Nanobody variants against a TetR family regulator

The target was a TetR family transcriptional regulator from Pseudomonadota.

Target sequence: MNPTTLPPAPHKVRGRGRPPKDISEQQDIRHQLIQAGIIALTEKGFGASGLDDILRGAGVAKGSFYHYFENKEDFGIAVIRGYACYFDAKLARWLDDDTYPPVQRLRHFVEDAKTGIIRFDYTRGCLIGNLGQELAILPTSFHQELRAVLAGWECRVATCLTAAFDTPSPACGHICQRWAEFFWIGWEGAILRAHLERSVRPMSLFSEIFLEMVEAGCDLKG

Starting nanobody, numbered sequentially along the chain: EVQLVESGGGLVQPGGSLRLSCAASGRISIFLFAAWYRQAPGKGRELVAGIFADGDTDYADSVKGRFTISRDNAKNTLYLQMNSLRPEDTAVYYCAAKVADDDFTDNFDPENMDYWGQGTLVTVSS

Co-folded model of the target and the binder:
């Protein structure tokens, strides 16, 4: 038979979250709540979503919520940490793949992110960046948590970029840390612009310039 | 590419215990979640236990309180401790994992797993 029809996209869309289950199936209400919170904060932001809206969207009763979380602030911290765990694994998947050169690893991360924003029709941003833009209405405890997450992401990019130098040194580490901080400053801005424009063009523009800068810096060795 | 290899299966009497291991050829820190599934003859694969990137766990109702999933990142190994085994636990047990990608929704459907082991047989009989 003729194989001229391409297979469907590799990510066949299924319903988000777990399917409904009978009484003999697993239930993980805590993870359902955290997932609903991540989705709400990446799509609508904190100001557009409240606890009652998140519970309603997840189909979880308020009594079940207080079994797992003391209050809204406790839940918000768990959501930030859940997102950070997910994203840390995503960064590790690309940046720790030593079958590719370090700069190519970061390029792969960028391309995966562009695919993701298109897949979700530009409705999902970075949870950390979204919350960072809402700091005036957030509990103070969120500020420290958000800073810790970004510091960890900077560390991962810096470590990856350090491996791009032929003879890494402590001076390499300083330069790569500055490049990593700049990467996240620019990348969060690029994501914001991609949502506004409904186009990956800002993400491509920033990343191409950033990667050219890094490659030029690595080539300066003698 | 990650390879998963299960071990520790065998024949055990009802009420006995076994510990299954799943050795990964790469770093398990890249997994969004990992899980053990089982398949009895003539049945589909069913979730037994799962572990998420944040360390939280989930269990099938039929194994709660008897089975414990865990991981050791230093050894790149996932474990399933099975206690108080019953004849209905007889199955081929599979280790599986999903790496983080652009979809951060937790989903234990077998179709969403990126890597599978070859399975290890557990037989519970007198």
């Amino acid at each position: 038979m003729n194989p001229t029809t391409l297979p469907p996209a590799p990510h066949k869309v299924r319903g988000r979250g777990r399917p409904p289950k009978d009484i003999s199936e697993q239930q993980d209400i805590r993870h359902q709540l955290i997932q609903a919170g991540i989705i709400a904060l990446t799509e609508k932001g904190f100001g557009a979503s409240g606890l009652d809206d998140i519970l309603r969207g997840a189909g979880v009763a308020k009594g079940s919520f207080y079994h797992y979380f003391e209050n809204k602030e406790d839940f918000g911290i768990a959501v930030i940490r859940g997102y950070a765990c997910y994203f840390d694994a995503k960064l590790a998947r690309w940046l720790d793949d030593d079958t590719y050169p370090p700069v190519q690893r970061l390029r792969h991360f960028v391309e995966d992110a562009k695919t993701g924003i298109i897949r979700f029709d530009y409705t999902r941003g970075c949870l950390i960046g979204n919350l960072g833009q809402e700091l005036a209405i957030l509990p103070t405890s969120f500020h420290q948590e958000l800073r810790a997450v970004l510091a960890g992401w900077e560390c991962r990019v810096a470590t990856c970029l350090t491996a791009a130098f032929d003879t890494p040194s402590p001076a390499c580490g300083h330069i790569c840390q500055r490049w990593a901080e700049f990467f996240w400053i620019g990348w969060e801005g690029a994501i914001l612009r991609a949502h506004l424009e409904r186009s990956v063009r800002p993400m491509s523009l920033f990343s191409e310039i950033f990667l050219e800068m890094v490659e030029a810096g690595c080539d300066l060795k003698g | 590419e990650v390879q998963l290899v299960e071990s520790g299966g065998g024949l055990v009497q009802p009420g006995g215990s076994l510990r299954l291991s799943c050795a990964a050829s790469g770093r398990i820190s890249i997994f969004l979640f990992a899980a053990w599934y089982r398949q009895a003859p003539g049945k589909g694969r069913e979730l037994v236990a799962g572990i998420f990137a944040d360390g939280d766990t989930d269990y099938a109702d039929s194994v709660k309180g008897r089975f414990t999933i865990s991981r050791d990142n230093a050894k790149n190994t996932l474990y399933l401790q099975m206690n108080s085994l019953r004849p209905e636990d007889t199955a081929v047990y599979y280790c599986a994992a999903k790496v983080a990608d652009d979809d951060f929704t937790d989903n234990f459907d077998p179709e969403n797993m990126d890597y599978w082991g070859q399975g290890t047989l557990v037989t519970v009989s007198s």

All structures and binding changes described here were predicted by computation, and none was observed experimentally.

Round 1 introduced p.Phe31Tyr in CDR1 and p.Thr57Ser in CDR2 of the nanobody. Predicted binding was essentially unchanged. Phe31 had only grazed target Ala89, and tyrosine made no lasting contact, while serine brushed target Asp28 as threonine had. The pose shifted, but both positions appeared peripheral. The starting design remained the current lead.

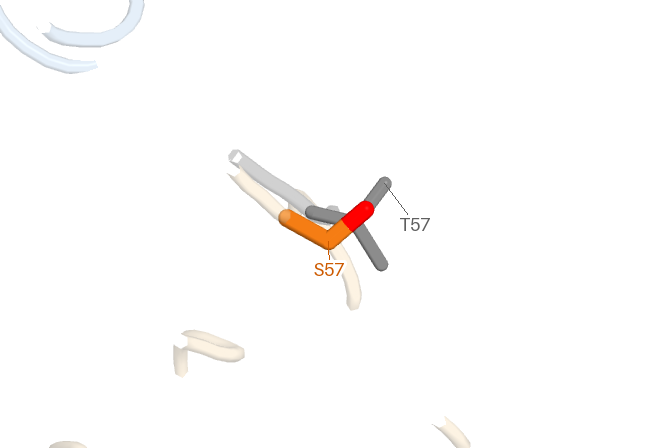
The p.Thr57Ser edit, with the old side chain in gray and the new in orange; target residues, blue in these close-ups, are too distant to be drawn here. Throughout, dashed lines are the polar contacts of just the one model drawn; the text follows the consensus of the predictions, so the two can differ.

Round 2 combined p.Ala100Thr and p.Asp106Lys in CDR3. The variant was predicted to bind far more weakly and was dropped. Ala100 had rested against target Ala89 and Lys90, with a backbone hydrogen bond to Arg93, while Asp106 lay against target His31 and Gln35. No reliable pose emerged. Branched threonine may have crowded the helix, or lysine may have fitted poorly, but the effects could not be separated.

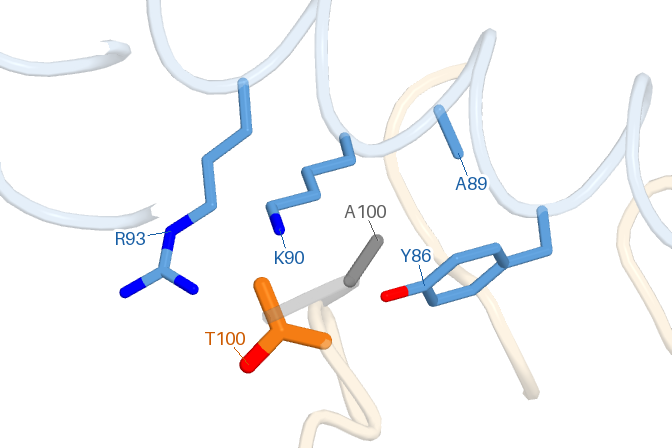
The p.Ala100Thr edit, overlaid on the earlier pose, with target Tyr86, Ala89, Lys90 and Arg93.

In round 3, CDR2 received p.Phe52Asn and p.Asp56Ser. Predicted binding was greatly reduced, and neither edit was kept. Phe52 had leaned on target His31, whereas Asp56 only skimmed target Asp28 and His31. The variant could not be placed with confidence. Losing an aromatic surface against the histidine ring was a plausible, though unisolated, cause.

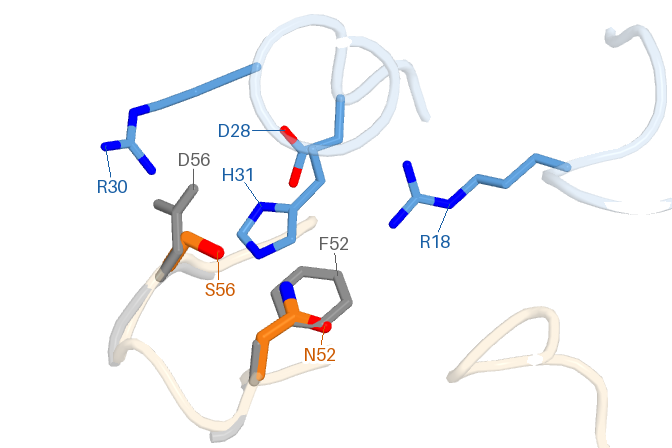
The p.Phe52Asn and p.Asp56Ser edits, overlaid on the earlier pose, with target Arg18, Asp28, Arg30 and His31.

Round 4 tested p.Asp54Tyr alone, which was predicted to be damaging and was discarded. This CDR2 aspartate had hydrogen-bonded to target His31 and sat against Cys85. The variant's binding geometry was uncertain, but a bulky ring probably could not reproduce the fit of a short polar side chain.

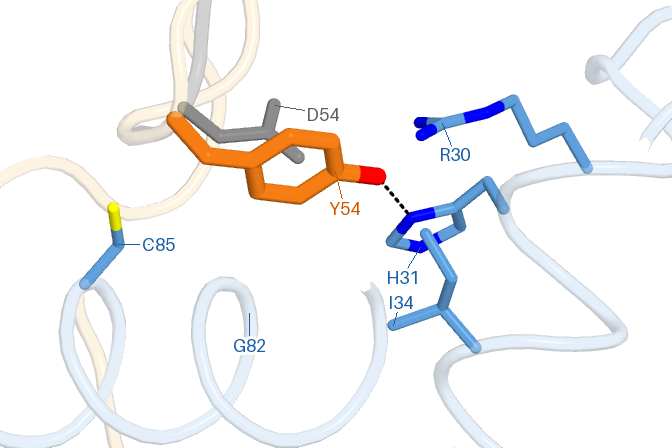
The p.Asp54Tyr edit with target Arg30, His31, Ile34, Gly82 and Cys85.

Round 5 paired p.Phe104Asn with p.Asp109Trp in CDR3. This variant was predicted to bind more weakly, so the current lead stood. Phe104 had covered target Ile38, Ile39, Thr42, Tyr86 and Arg124, with a backbone hydrogen bond to Gln35. Asp109 had no consistent partner. No dependable pose resulted. Polar asparagine would be a poor match for that largely hydrophobic patch, although the tryptophan may also have contributed.

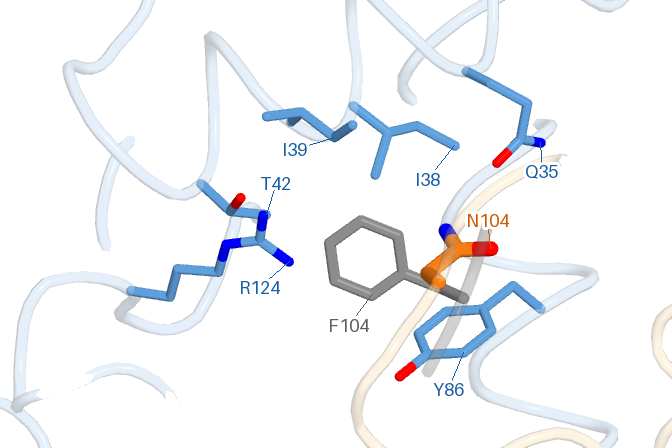
The p.Phe104Asn edit with target Gln35, Ile38, Ile39, Thr42, Tyr86 and Arg124.

Round 6 made the CDR3 edits p.Asp102Met and p.Glu111Trp. Predicted binding was sharply reduced, and the pair was rejected. Asp102 had formed a salt bridge with target Arg119 and lain against Gly116, while Glu111 had no regular contact. The new complex was poorly defined, leaving the loss of the charge pair as a likely explanation.

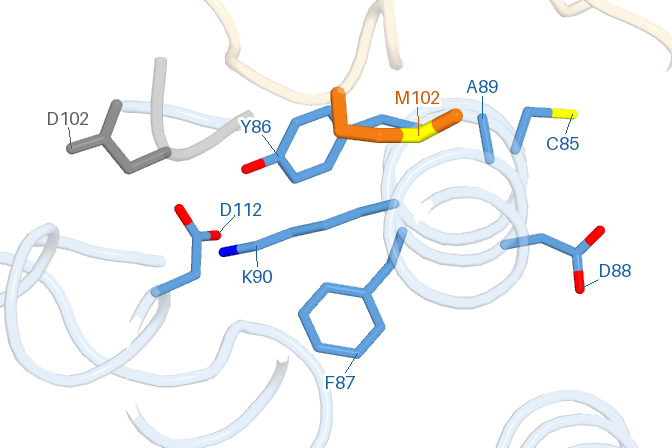
The p.Asp102Met edit, overlaid on the earlier pose, with target residues including Tyr86, Lys90 and Asp112.

Round 7 brought together p.Phe52Val and p.Asp103Met. The combination was predicted to be severely damaging and was set aside. Valine removed the ring that had met target His31, and methionine removed the CDR3 carboxylate that had paired with target Arg119. Either loss could have mattered, and there was no trustworthy pose from which to judge.

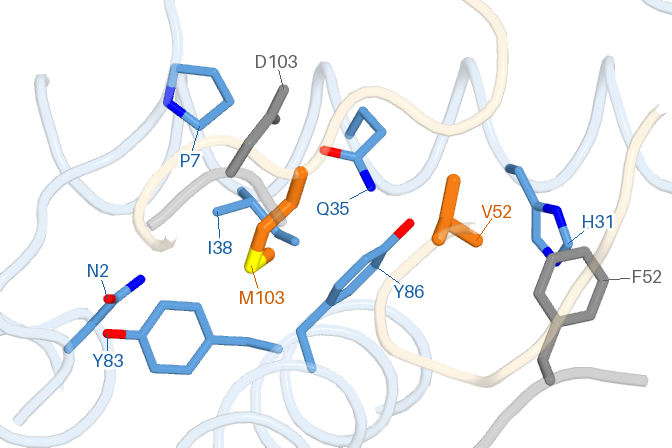
The p.Asp103Met and p.Phe52Val edits with target residues including His31, Gln35, Ile38 and Tyr86.

Round 8 applied p.Asp102Met by itself. The variant was predicted to bind much more weakly and was not retained. It had no well-defined pose, and it showed that the tryptophan of round 6 was not needed for a large loss. A long, nonpolar side chain seemed ill suited to the charged surroundings of target Arg119.

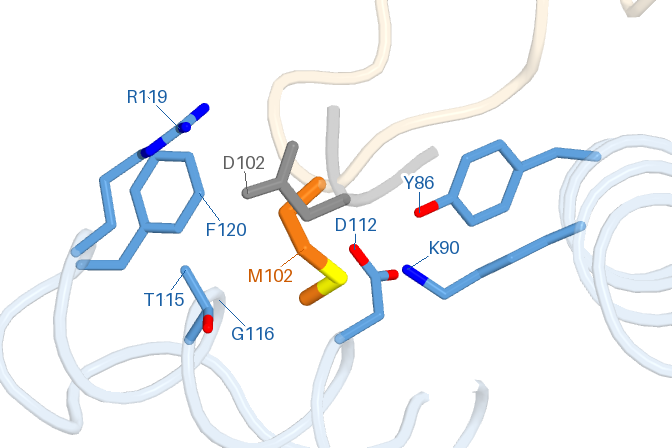
The p.Asp102Met edit with target Tyr86, Lys90, Asp112, Thr115, Gly116, Arg119 and Phe120.

In round 9, the edits were p.Tyr59His and p.Ala100Glu. Predicted binding was greatly reduced, and the current lead stayed. Tyr59 in CDR2 had made no stable contact, so suspicion fell on position 100, where alanine fitted against target Ala89 and Lys90. Glutamate may have been too large despite the nearby positive charges, though the variant's placement was unresolved.

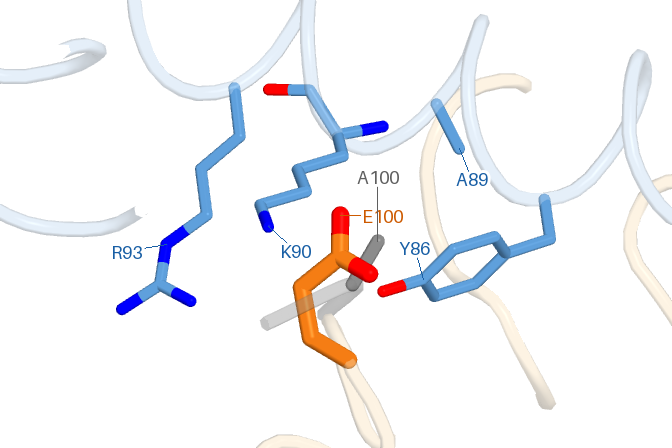
The p.Ala100Glu edit, overlaid on the earlier pose, with target Tyr86, Ala89, Lys90 and Arg93.

Round 10 altered CDR1 with p.Arg27Tyr and p.Leu32Phe. Together they were predicted to be highly damaging, and both were dropped. Arg27 had made a salt bridge with target Asp96, and Leu32 had rested on target Tyr86. Tyrosine could not supply the charge, and phenylalanine might have crowded its neighbor. Without a credible pose, neither could be singled out.

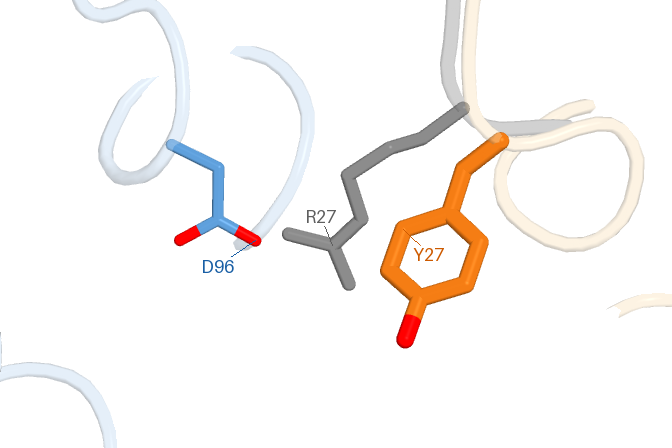
The p.Arg27Tyr edit, overlaid on the earlier pose, with target Asp96.

Round 11 combined p.Phe104Ile and p.Asp106Phe in CDR3. The variant was predicted to bind far more tightly and became the current lead. Ile104 covered less than phenylalanine had, but still met target Ile38 and Tyr86. Phe106 kept the contact with target His31, reached Ile38, Gly82 and Tyr86, and made a backbone hydrogen bond to Gln35. Replacing a carboxylate with a ring probably filled this hydrophobic surface better, although neither edit was tested alone.

As the pose moved, binder Arg27 gained hydrogen bonds to the backbone of target Ala92 and Arg93, and binder Ala100 met target Tyr86. Binder Ile30, Val99 and Asp102 lost their respective contacts with target Ala92, Arg93 and Gly116.

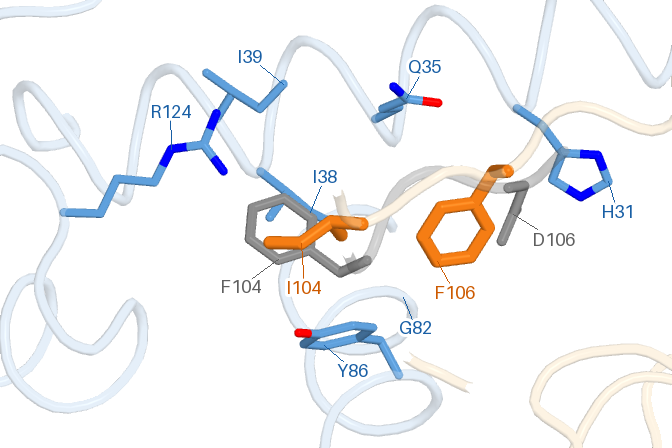
The p.Phe104Ile and p.Asp106Phe edits with target His31, Gln35, Ile38, Ile39, Gly82, Tyr86 and Arg124.

Round 12 added p.Ile30Gly and p.Asp109Gly. Predicted binding was improved, and both were carried forward. Ile30 in CDR1 had pressed against target Arg93, whereas glycine only brushed Ala89, Ala92 and Arg93 on that helix. Position 109 still had no steady partner. In the shifted pose, binder Ser29 hydrogen-bonded to target Asp96, while binder Arg27 lost its bonds to the target backbone. The glycines may have let the loops settle more comfortably, but their separate contributions were unknown.

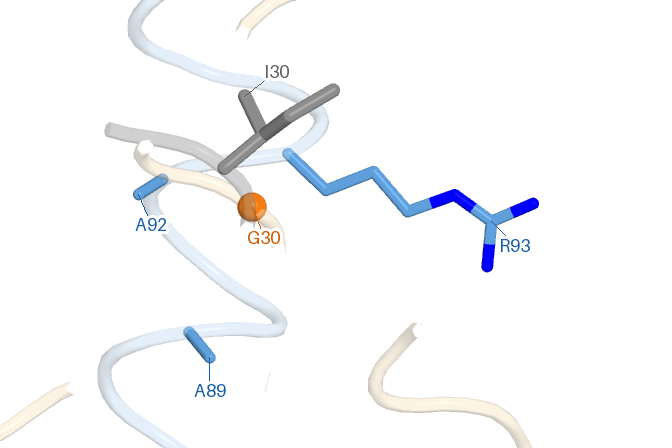
The p.Ile30Gly edit with target Ala89, Ala92 and Arg93.

Round 13 tried p.Asp102Ser, which was predicted to be tolerated, without a clear gain. In the current lead, Asp102 now paired with target Lys90 and touched Phe120, but lay near the like-charged target Asp112. Serine instead hydrogen-bonded to Asp112, and a pose shift brought binder Leu47 and Ile104 against target Ile23 and Tyr83, respectively. The new bond and relief from repulsion may have offset the lost salt bridge. Aspartate was retained.

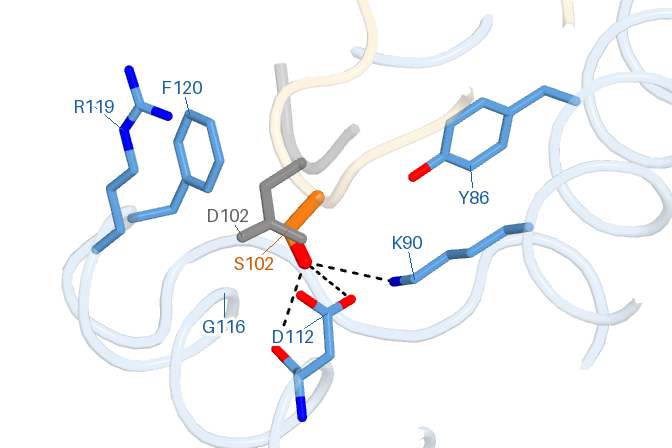
The p.Asp102Ser edit with target Tyr86, Lys90, Asp112, Gly116, Arg119 and Phe120.

Round 14 introduced p.Gly30Asn and p.Ala100Tyr. The design was predicted to bind far more weakly and was abandoned. Gly30 had skimmed the target helix, and Ala100 had nestled against target Tyr86, Ala89 and Lys90. No convincing pose remained. Crowding at position 100 would agree with the threonine and glutamate variants, but each of these designs carried a second edit.

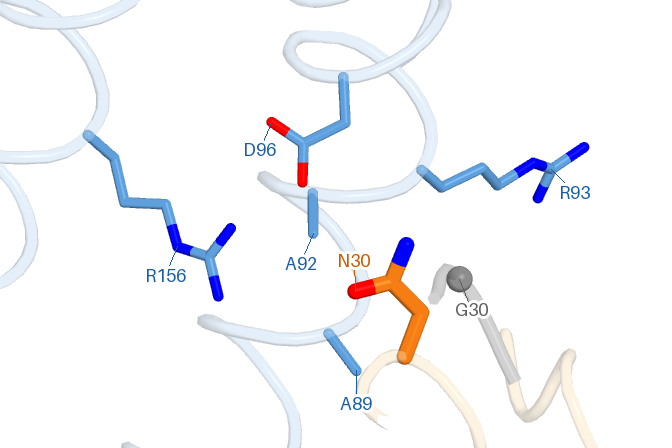
The p.Gly30Asn edit with target Ala89, Ala92, Arg93, Asp96 and Arg156.

Round 15 made the CDR3 edit p.Thr105Ile. It was predicted to be advantageous and was kept. Both side chains only grazed target Gln35. The pose shifted, placing binder Asp58 near the like-charged target Asp28, while binder Leu32, Ala100 and Phe108 lost contact with target Cys85, Tyr86 and His31, respectively. These contacts did not explain the gain.

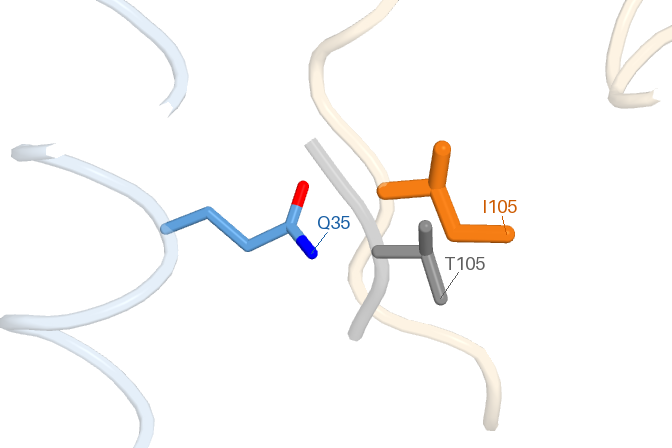
The p.Thr105Ile edit with target Gln35.

The best design overall carried p.Ile30Gly, p.Phe104Ile, p.Thr105Ile, p.Asp106Phe and p.Asp109Gly. It was predicted to bind far more tightly than the start, with a confidently modelled interface.

Final sequence: EVQLVESGGGLVQPGGSLRLSCAASGRISGFLFAAWYRQAPGKGRELVAGIFADGDTDYADSVKGRFTISRDNAKNTLYLQMNSLRPEDTAVYYCAAKVADDDIIFNFGPENMDYWGQGTLVTVSS

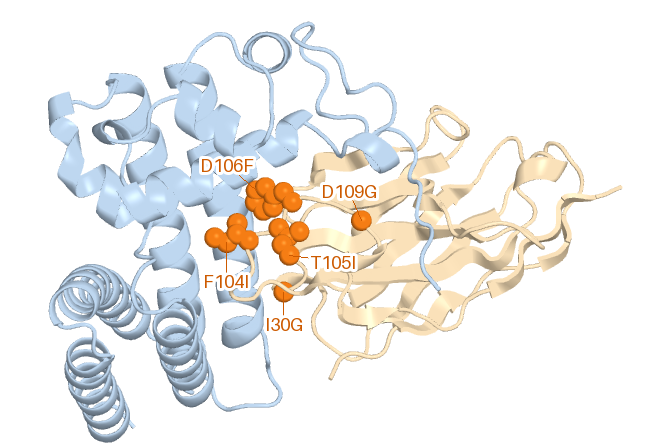
The final complex, with the target in pale blue, the binder in pale orange and side chains that differ from the start as orange spheres.

Against this target, the predictions favored a hydrophobic stretch in CDR3, with binder Ile104 and Phe106 together covering target His31, Ile34, Ile38, Gly82 and Tyr86. They also favored isoleucine at 105, for unclear reasons, and the pair of glycines at 30 and 109. Around this core, the preferred binder kept an aromatic ring at 52 against target His31, a short aspartate at 54 beside Cys85, leucine at 32 on Tyr86 and a small alanine at 100 against Ala89 and Lys90. Charged parts of the target were best met by polar partners: binder Asp103 for target Arg119, aspartate or serine at 102 near target Lys90 and Asp112, and binder Arg27 and Ser29 at target Asp96.

The predictions argued most directly against tyrosine at binder position 54 and methionine at 102. On the weaker evidence of paired edits, they also disfavored enlarging 100 or 32, removing the ring at 52, making 104 polar and neutralizing 27 or 103.